# Recognizing the sheet and loops of a cohesin domain

A protein face made of β-strands and bordering loops poses a double chemical problem. Its nonpolar side chains and exposed glycines must be covered closely enough to exclude water, while the charged groups beside them need either a partner or continued access to solvent. Here such a face belongs to a cohesin domain-containing protein from Acidobacteriota, and the binder is an antibody Fv.

Target sequence: MTVEIVAASSAGVVDAPLHLGYDPGRLRFLEATEGDYMKKDGGGTVFMVNGRSRPGDVAIGIGRKDRSRGVVGSGTLCRVRFEVLAPGTARLAIGAAMAWTIDGSLLPVTTNAAEIQVRDAS

Starting design: VH: QVQLLESGGGLVQPGGSLRLSCAASGFELEQYAMSWVRQAPGKGLEWVSGITYFGDETYYADSVKGRFTISRDNSKNTLYLQMNSLRAEDTAVYYCARSVYFLGGWDRIGYWGQGTLVTVSS VL: QSVLTQPPSASGTPGQRVTISCSGSSSNIGSNDVSWYQQLPGTAPKLLIYKNNKRPSGVPDRFSGSKSGTSASLAISGLQSEDEADYYCSAWDDSLDAFVFGGGTKLTVL

The two are predicted to dock like this:
């Protein structure tokens, strides 16, 4: 099961750390891969993932190496792949999300939670 | 309004220990990288330690590595510096500072507290 | 002593322009942005310049910064008596994994 985390901003973003919360009884974290959002101008990026230190939490850091310009608009920040362990409702929540400008200012961030129904194949 | 208030300084003998505290208000400590910077009497500035908002990565100047430990308690909005095996050369005013860190790199030291004096003397 | 090199003192008269130099290496100023800090007597340092040449809100435009290669410069135009302070340059050093500072420059307004 793969989940996309999408960002949209009218202001320039150079750095967008977040945490993805999940139910570790229903899902197991496998990997996260960087999307195209921070790569729009072809500049280098930093992509950091820690999904193994705390069950139910994936810490994801995505930032630009070239901090002379921020990214405006929408796109995929990253993709997170899970193994499904049990049927039932699985909730995903984005927490501690930040968006930094080149000047070191925090932009206001709003996030959406999601619920996923996991069912047996029969 | 951003405020940083250091405490815990005082007179201590060589080989002793002190724990400095920095109470933050007007912002969420867990969202920012933080630093300790010291200034010996009549001398210049020396960066001592820092902690990032992503994974609580810690950094230390070589002069204090292995003796000092930076930490924070986000529920109390407080930064700490545990100082062990103190030496006369550790005598200084210690400043707590809110720093700017982008993923993969430290940018600058931004807002400074007023400092607390540590004197290491027989 | 300090990793970055600054002159220990500078002076000028009101209305003049003064510059303060800062010399580093490829592992600090050559690879990373320079910040400048003002420390008035008996007070904590205050951020004056960041990203080589940018001013935080509230810093007068008579303060300016520049960087070339492994060196940086702070310029103060229209010098005023309240500019009498210690000035420090700083940059991250990739080899030390630490911020480094210059030794400071004491500016006297005559």
């Amino acid at each position: 099961m793969t989940v996309e985390i999408v960002a949209a901003s009218s202001a320039g973003v150079v750095d967008a750390p977040l945490h993805l919360g999940y139910d570790p009884g229903r899902l197991r974290f496998l990997e996260a891969t960087e999307g195209d959002y921070m790569k729009k101008d072809g500049g280098g990026t930093v992509f950091m993932v820690n999904g193994r230190s705390r069950p139910g939490d994936v810490a994801i850091g995505i930032g630009r190496k070239d901090r002379s310009r921020g990214v405006v608009g929408s796109g995929t920040l990253c993709r997170v792949r899970f193994e499904v362990l049990a049927p039932g409702t699985a909730r995903l929540a984005i927490g501690a999300a930040m968006a930094w400008t080149i000047d070191g200012s925090l932009l206001p961030v709003t996030t959406n939670a999601a619920e996923i129904q996991v069912r047996d194949a029969s | 309004q951003v405020q940083l208030l250091e405490s815990g300084g005082g007179l201590v003998q060589p080989g002793g220990s002190l724990r400095l505290s920095c109470a933050a208000s007007g912002f969420e400590l867990e969202q920012y990288a933080m630093s300790w910077v010291r200034q010996a009497p009549g001398k210049g500035l020396e960066w001592v330690s820092g902690i990032t908002y992503f994974g609580d990565e810690t950094y230390y100047a070589d002069s204090v590595k292995g003796r000092f430990t930076i930490s924070r308690d986000n529920s109390k909005n407080t930064l700490y510096l545990q100082m062990n095996s103190l030496r006369a050369e550790d005598t200084a005013v210690y400043y707590c500072a809110r720093s700017v860190y982008f993923l993969g790199g430290w940018d600058r030291i931004g807002y400074w507290g007023q400092g607390t004096l540590v004197t290491v003397s027989s | 002593q300090s990793v970055l090199t600054q002159p220990p003192s500078a002076s000028g008269t009101p209305g003049q322009r003064v510059t303060i130099s800062c010399s580093g290496s490829s592992s600090n100023i050559g690879s990373n942005d320079v910040s400048w800090y003002q420390q008035l007597p008996g007070t904590a340092p205050k951020l004056l310049i960041y990203k080589n040449n940018k001013r935080p809100s509230g810093v007068p435009d008579r303060f300016s910064g520049s960087k070339s290669g492994t060196s940086a410069s702070l310029a103060i135009s229209g010098l005023q008596s309240e500019d009498e302070a210690d000035y420090y340059c700083s940059a991250w050093d990739d080899s030390l994994d630490a911020f480094v500072f210059g030794g400071g420059t004491k500016l006297t307004v005559l």

All structures and binding effects described here are model predictions, and experiments might show something different. Antibody residues carry the prefix H: for the heavy chain or L: for the light chain, and target residues have no prefix. Numbering runs sequentially along each chain and follows no antibody convention. Each step makes one mutation in the running best, which is initially the starting design.

## The CDR-H1 and CDR-H2 surface

Step 1 introduces H:F54L in CDR-H2, and what the prediction shows is much looser binding. H:Phe54 lies across the target's strands, against Met48, Ala59, Ile60 and Gly61. Alanine and glycine leave a shallow surface that plausibly suits a flat ring better than a branched leucine. The variant has no reliable pose with which to check this idea, and phenylalanine stays.

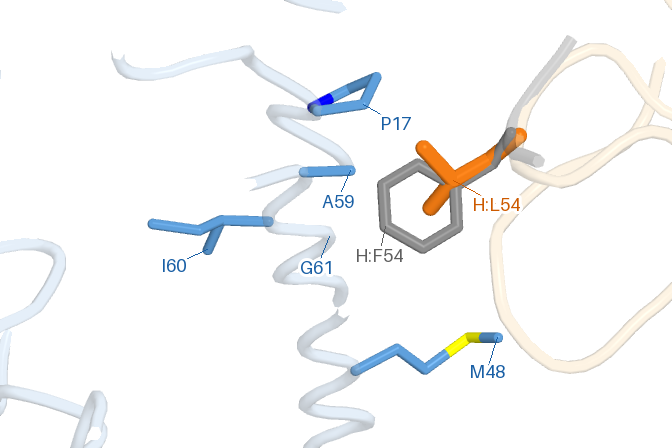
H:F54L, with the old side chain in gray, the new one in orange, and target residues Pro17, Met48, Ala59, Ile60 and Gly61 in blue. Throughout, dashed lines are the polar contacts of just the one model drawn; some don't hold up in repeat predictions, and the text doesn't count them.

For H:Y32I in step 2, predicted binding to the target is far lower. H:Tyr32 of CDR-H1 rests against Trp100 and Leu106 in a target loop. Isoleucine is nonpolar too, but may lack the reach and breadth to cover them. Its own contacts are uncertain because the variant cannot be placed with confidence, and the mutation is dropped.

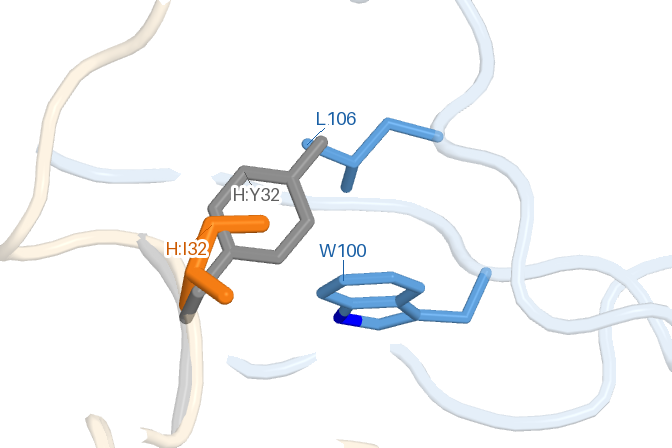
H:Y32I laid onto the earlier design's pose, beside target Trp100 and Leu106.

In step 3, the H:Y53K variant's computed affinity declines sharply relative to the running best. H:Tyr53 of CDR-H2 hydrogen-bonds to Asp15 while lying against Pro17, Met98 and Trp100. Lysine could in principle pair with the aspartate, but a thin, charged chain is probably a poor replacement for a ring among those nonpolar neighbors. No trustworthy pose emerges, and tyrosine is retained.

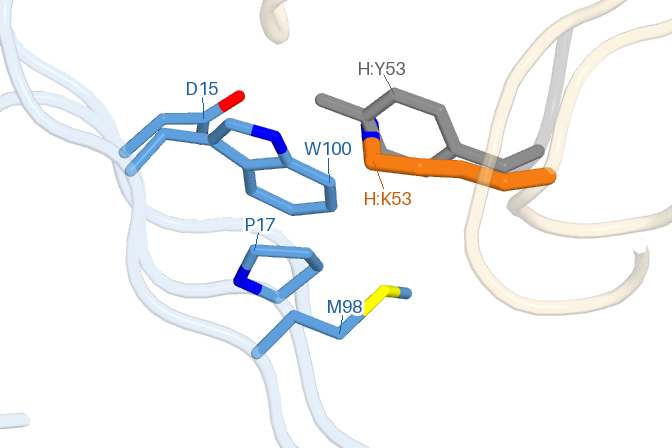
H:Y53K with target Asp15, Pro17, Met98 and Trp100.

With H:G55L in step 4, affinity for the target is expected to increase. H:Gly55 makes no lasting contact, whereas leucine reaches Asn50 and Ala59 on the strands. Elsewhere, H:Tyr53 gains a hydrogen bond to Trp100, and H:Leu103 meets Pro17. The benefit plausibly comes from extending the covered surface next to H:Phe54 while leaving the aromatic residues in place. This variant becomes the running best.

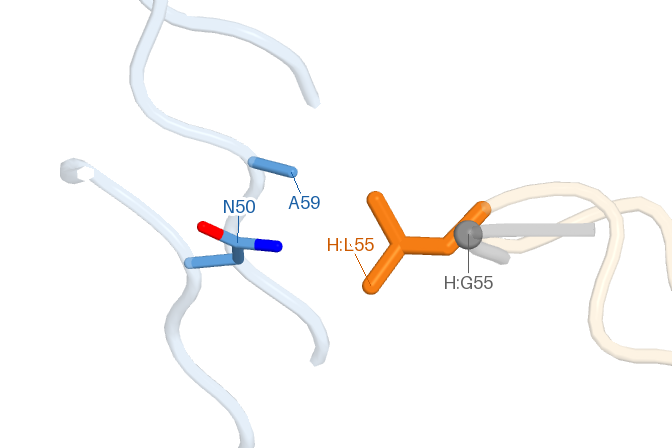
H:G55L with target Asn50 and Ala59.

## CDR-H3 and CDR-H2 side by side

If we introduce H:L103G in step 5, we see much looser predicted binding. H:Leu103 of CDR-H3 nestles among Asp15, Pro17, Met48, Gly61 and Ile62, and its backbone hydrogen-bonds to Asp15 and Arg67. Glycine keeps only the bond to Asp15, and H:Tyr32 also loses Leu106. Removing the side chain probably leaves a gap where strands and loop meet, so leucine remains.

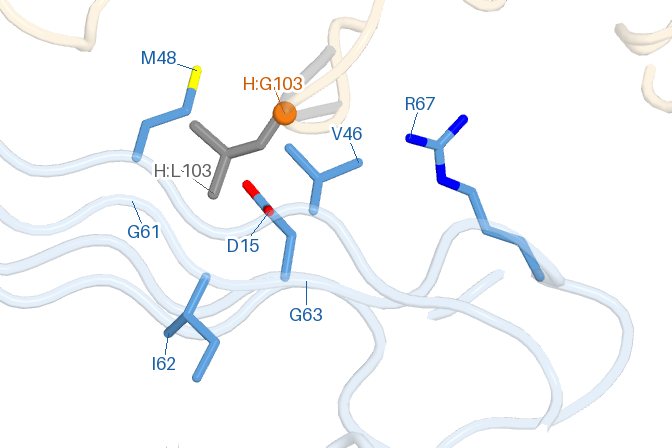
H:L103G with target residues including Asp15, Met48, Gly61, Ile62 and Arg67.

For H:L55P in step 6, modelled binding is far lower. Proline touches Met48 in place of Asn50 and Ala59, and H:Leu103 parts from Pro17. Lost packing may not be the whole cause, since the starting design forms its interface with glycine here. Proline also restricts the backbone and lacks an amide hydrogen, which may strain CDR-H2. The running best keeps H:Leu55.

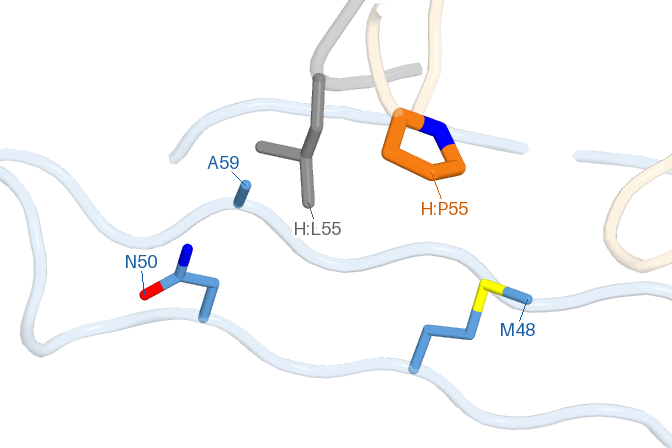
H:L55P with target Met48, Asn50 and Ala59.

In silico, the affinity of the step 7 variant, H:F102M, declines relative to the running best. H:Phe102 of CDR-H3 sits between target loops, contacting Val14, Asp15, Arg67, Trp100 and Gly104. Methionine gives up Val14 and Trp100, while H:Leu55 loses Ala59 and H:Leu103 loses Pro17. A new backbone hydrogen bond to Arg67 and a contact between L:Lys51 and Asp103 do not compensate. The broad ring seems better able to bridge these loops, and it is kept.

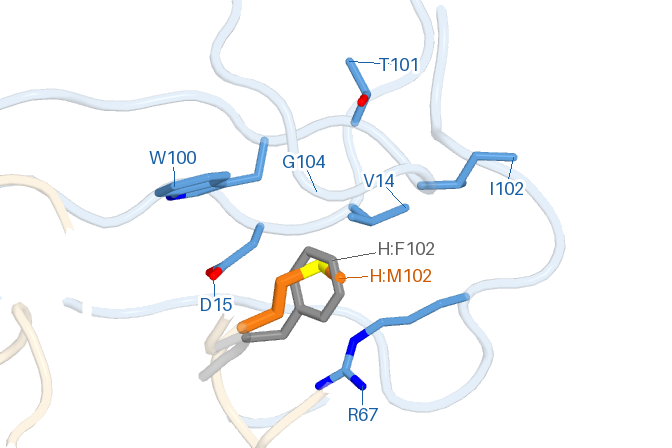
H:F102M with target residues including Val14, Asp15, Arg67, Trp100 and Gly104.

## The light-chain rim and the strand face

With L:Y50R in step 8, predicted affinity stays about where it is. The framework residue L:Tyr50 hydrogen-bonds to Asp103 in the starting design but only grazes it in the running best. Arginine lies against that aspartate and forms a salt bridge. Charged groups must shed water to pair, and that cost may cancel the attraction. The mutation is not carried forward.

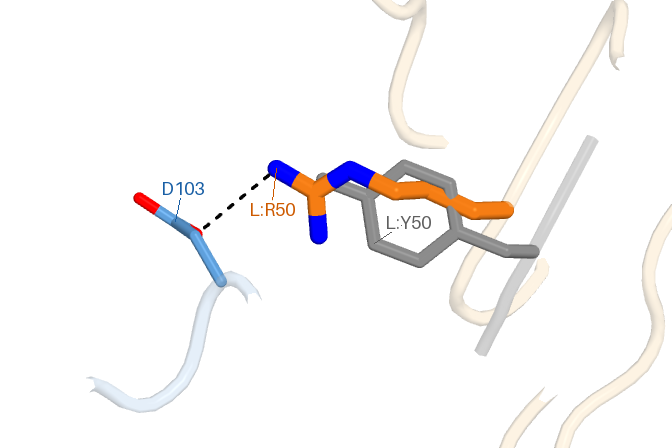
L:Y50R with target Asp103.

Step 9 introduces H:F54P, and the prediction is much looser binding. In the running best, H:Phe54 covers Pro17 as well as its original strand partners. Proline keeps Pro17 and Gly61 and adds a backbone hydrogen bond to His19, but releases Met48, Ala59 and Ile60. The neighbors rearrange: H:Gln31 trades Leu106 for packing and a hydrogen bond at Ala96, H:Tyr32 gains Met98, and H:Tyr53 loses its hold on Trp100. The new contacts apparently cannot replace those of the aromatic rings, and the variant is set aside.

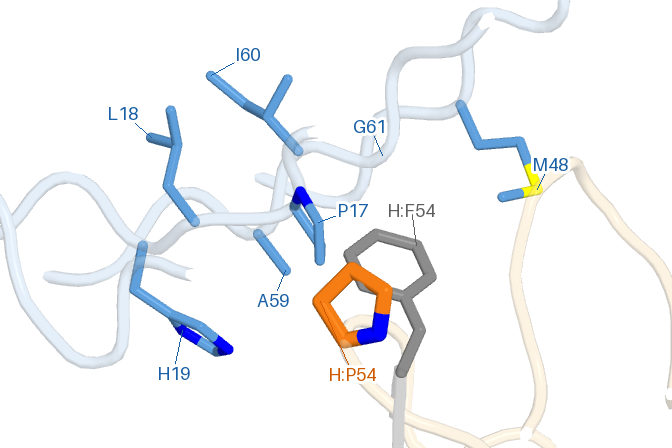
H:F54P with target residues including Pro17, His19, Met48, Ala59 and Gly61.

For L:K51E in step 10, computed binding to the target is far lower. L:Lys51 of CDR-L2 leans on Ile102, and glutamate keeps that contact while adding a salt bridge to Arg67. H:Asp107 and L:Asp33 also pair with this arginine. Meanwhile, H:Leu103 gains Val46 but loses Pro17 and its backbone bond to Arg67, and H:Tyr32 loses Leu106. One reading is that the charge reversal crowds carboxylates together and draws Arg67 into a less useful arrangement. Lysine stays.

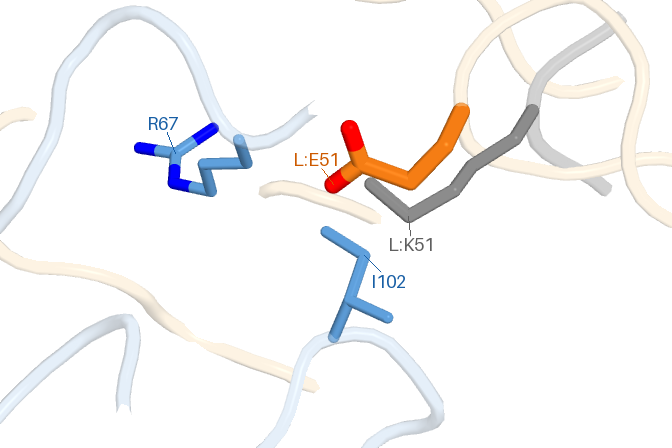
L:K51E with target Arg67 and Ile102.

Step 11 repeats H:F54L, now alongside H:Leu55, and in silico affinity declines relative to the running best. The new leucine reaches Pro17, Ala59 and Ile60 but misses Met48 and Gly61. H:Leu55 shifts from Ala59 to Met48, and H:Leu103 loses Pro17. This supports the inference from steps 1 and 9 that smaller aliphatic side chains cannot span the sheet as the ring does. Phenylalanine is again retained.

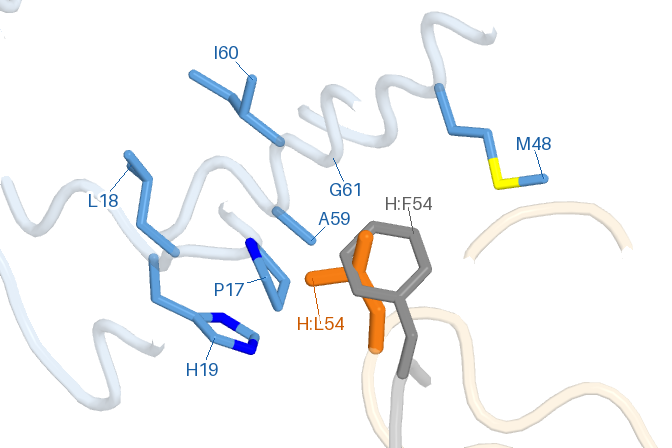
H:F54L with target residues including Pro17, Met48, Ala59, Ile60 and Gly61.

## CDR-H3 and the Arg67 loop

With H:G104S in step 12, affinity for the target is expected to increase. H:Gly104 only brushes Val46, Met48 and Arg67, whereas serine hydrogen-bonds to the backbone of Arg64 and rests against Lys65. The backbone bond to Arg67 passes from H:Leu103 to H:Gly105. H:Leu103 also gains Val46 and loses Pro17, and H:Leu55 loses Ala59. A small polar side chain plausibly fastens the loop to the end of the strand without crowding it. This variant, which also carries H:G55L, becomes the running best.

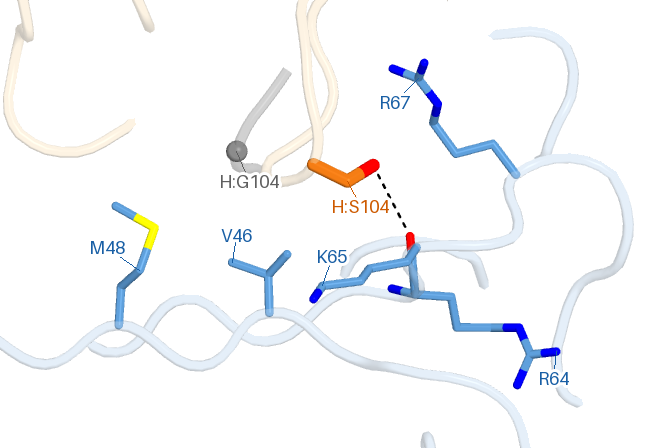
H:G104S with target Val46, Met48, Arg64, Lys65 and Arg67.

If we introduce H:G105W in step 13, modelled binding becomes much looser. H:Gly105 now engages Arg67 through its backbone, and there may be no room for an indole at such close range. The variant's position on the target is too uncertain to confirm a clash. Glycine remains.

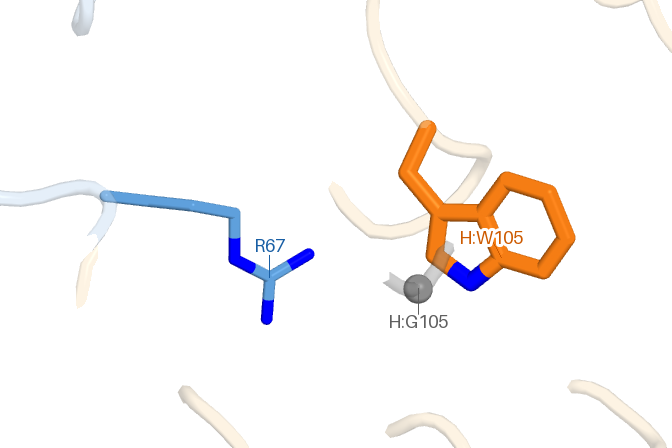
H:G105W laid onto the earlier design's pose, beside target Arg67.

For H:L103Y in step 14, predicted binding is far lower. Tyrosine preserves leucine's backbone bond to Asp15 and its packing against Asp15, Val46, Gly61 and Ile62, and adds Pro17 and Met48. H:Leu55 regains Ala59, although H:Phe54 loses Pro17 and H:Phe102 loses the target's Gly104. These contacts do not readily explain so large a decline. The larger ring may crowd its neighbors or bury an unpartnered hydroxyl, and leucine is kept.

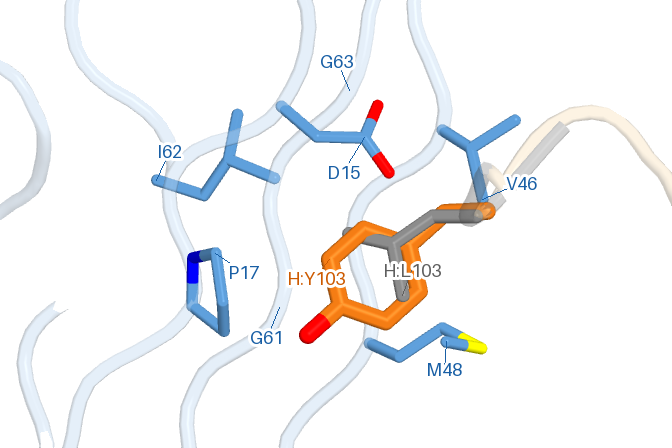
H:L103Y with target residues including Asp15, Pro17, Val46, Met48 and Ile62.

In step 15, the H:G105D variant's computed affinity falls far below that of the running best. Aspartate loses glycine's backbone bond to Arg67 and scarcely reaches that residue, despite their opposite charges. The binder shifts on the target, breaking the bond from H:Ser104 to Arg64 and separating H:Phe54 from Pro17 and H:Leu103 from Val46. Together with step 13, this suggests that the loop depends on glycine's small size or backbone freedom. The mutation is discarded.

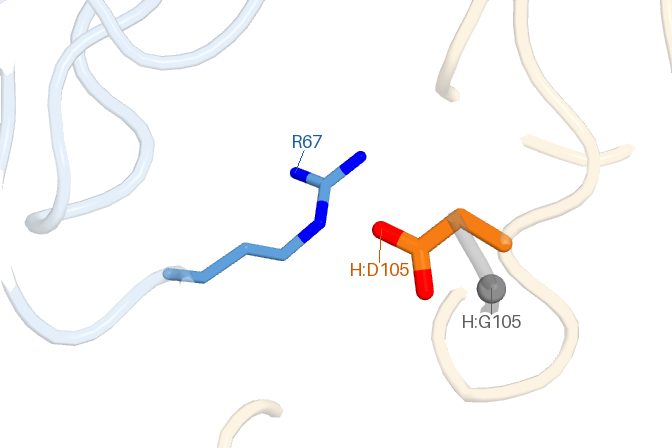
H:G105D with target Arg67.

## The interface as a whole

The overall best is the step 12 design, which combines H:G55L and H:G104S. It is predicted to bind far better than the starting design, and its interface is modelled with confidence.

Final design: VH: QVQLLESGGGLVQPGGSLRLSCAASGFELEQYAMSWVRQAPGKGLEWVSGITYFLDETYYADSVKGRFTISRDNSKNTLYLQMNSLRAEDTAVYYCARSVYFLSGWDRIGYWGQGTLVTVSS VL: QSVLTQPPSASGTPGQRVTISCSGSSSNIGSNDVSWYQQLPGTAPKLLIYKNNKRPSGVPDRFSGSKSGTSASLAISGLQSEDEADYYCSAWDDSLDAFVFGGGTKLTVL

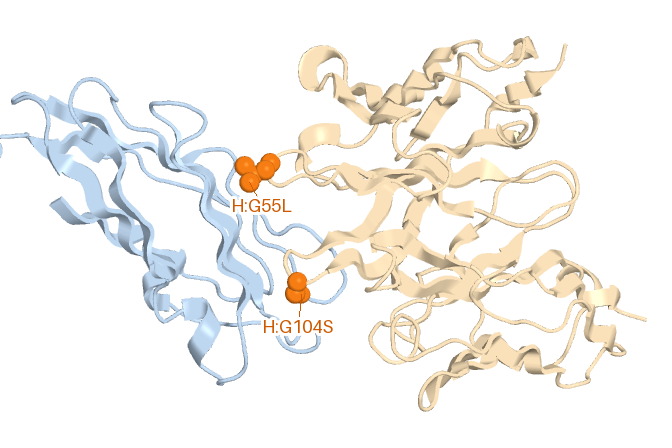
The whole final complex, with the target in pale blue, the binder in pale orange, and the side chains that differ from the start as orange spheres.

The predictions favor a heavy-chain interface built on aromatic rings: H:Tyr32 against Trp100 and Leu106, H:Tyr53 bonded to Asp15 and Trp100, H:Phe54 across the strands, and H:Phe102 between the target's loops. At H:103 they prefer a medium-sized aliphatic side chain, with leucine well ahead of both glycine and tyrosine. The predicted gains come where glycines made little contact, through a nonpolar leucine at H:55 near Asn50 and a small hydrogen-bonding serine at H:104 beside the Arg64 backbone. H:Gly105, whose backbone already engages Arg67, is best left as it is.

The predictions disfavor replacing those heavy-chain rings with nonaromatic side chains, putting proline at H:54 or H:55, and adding acidic residues near Arg67 at L:51 or H:105. At the rim, H:Arg108 and L:Lys54 already hold Asp103, and a further salt bridge to it brings no clear predicted benefit. As modelled, this target rewards close, well-sized packing and hydrogen bonds involving the backbone more than additional charge pairs.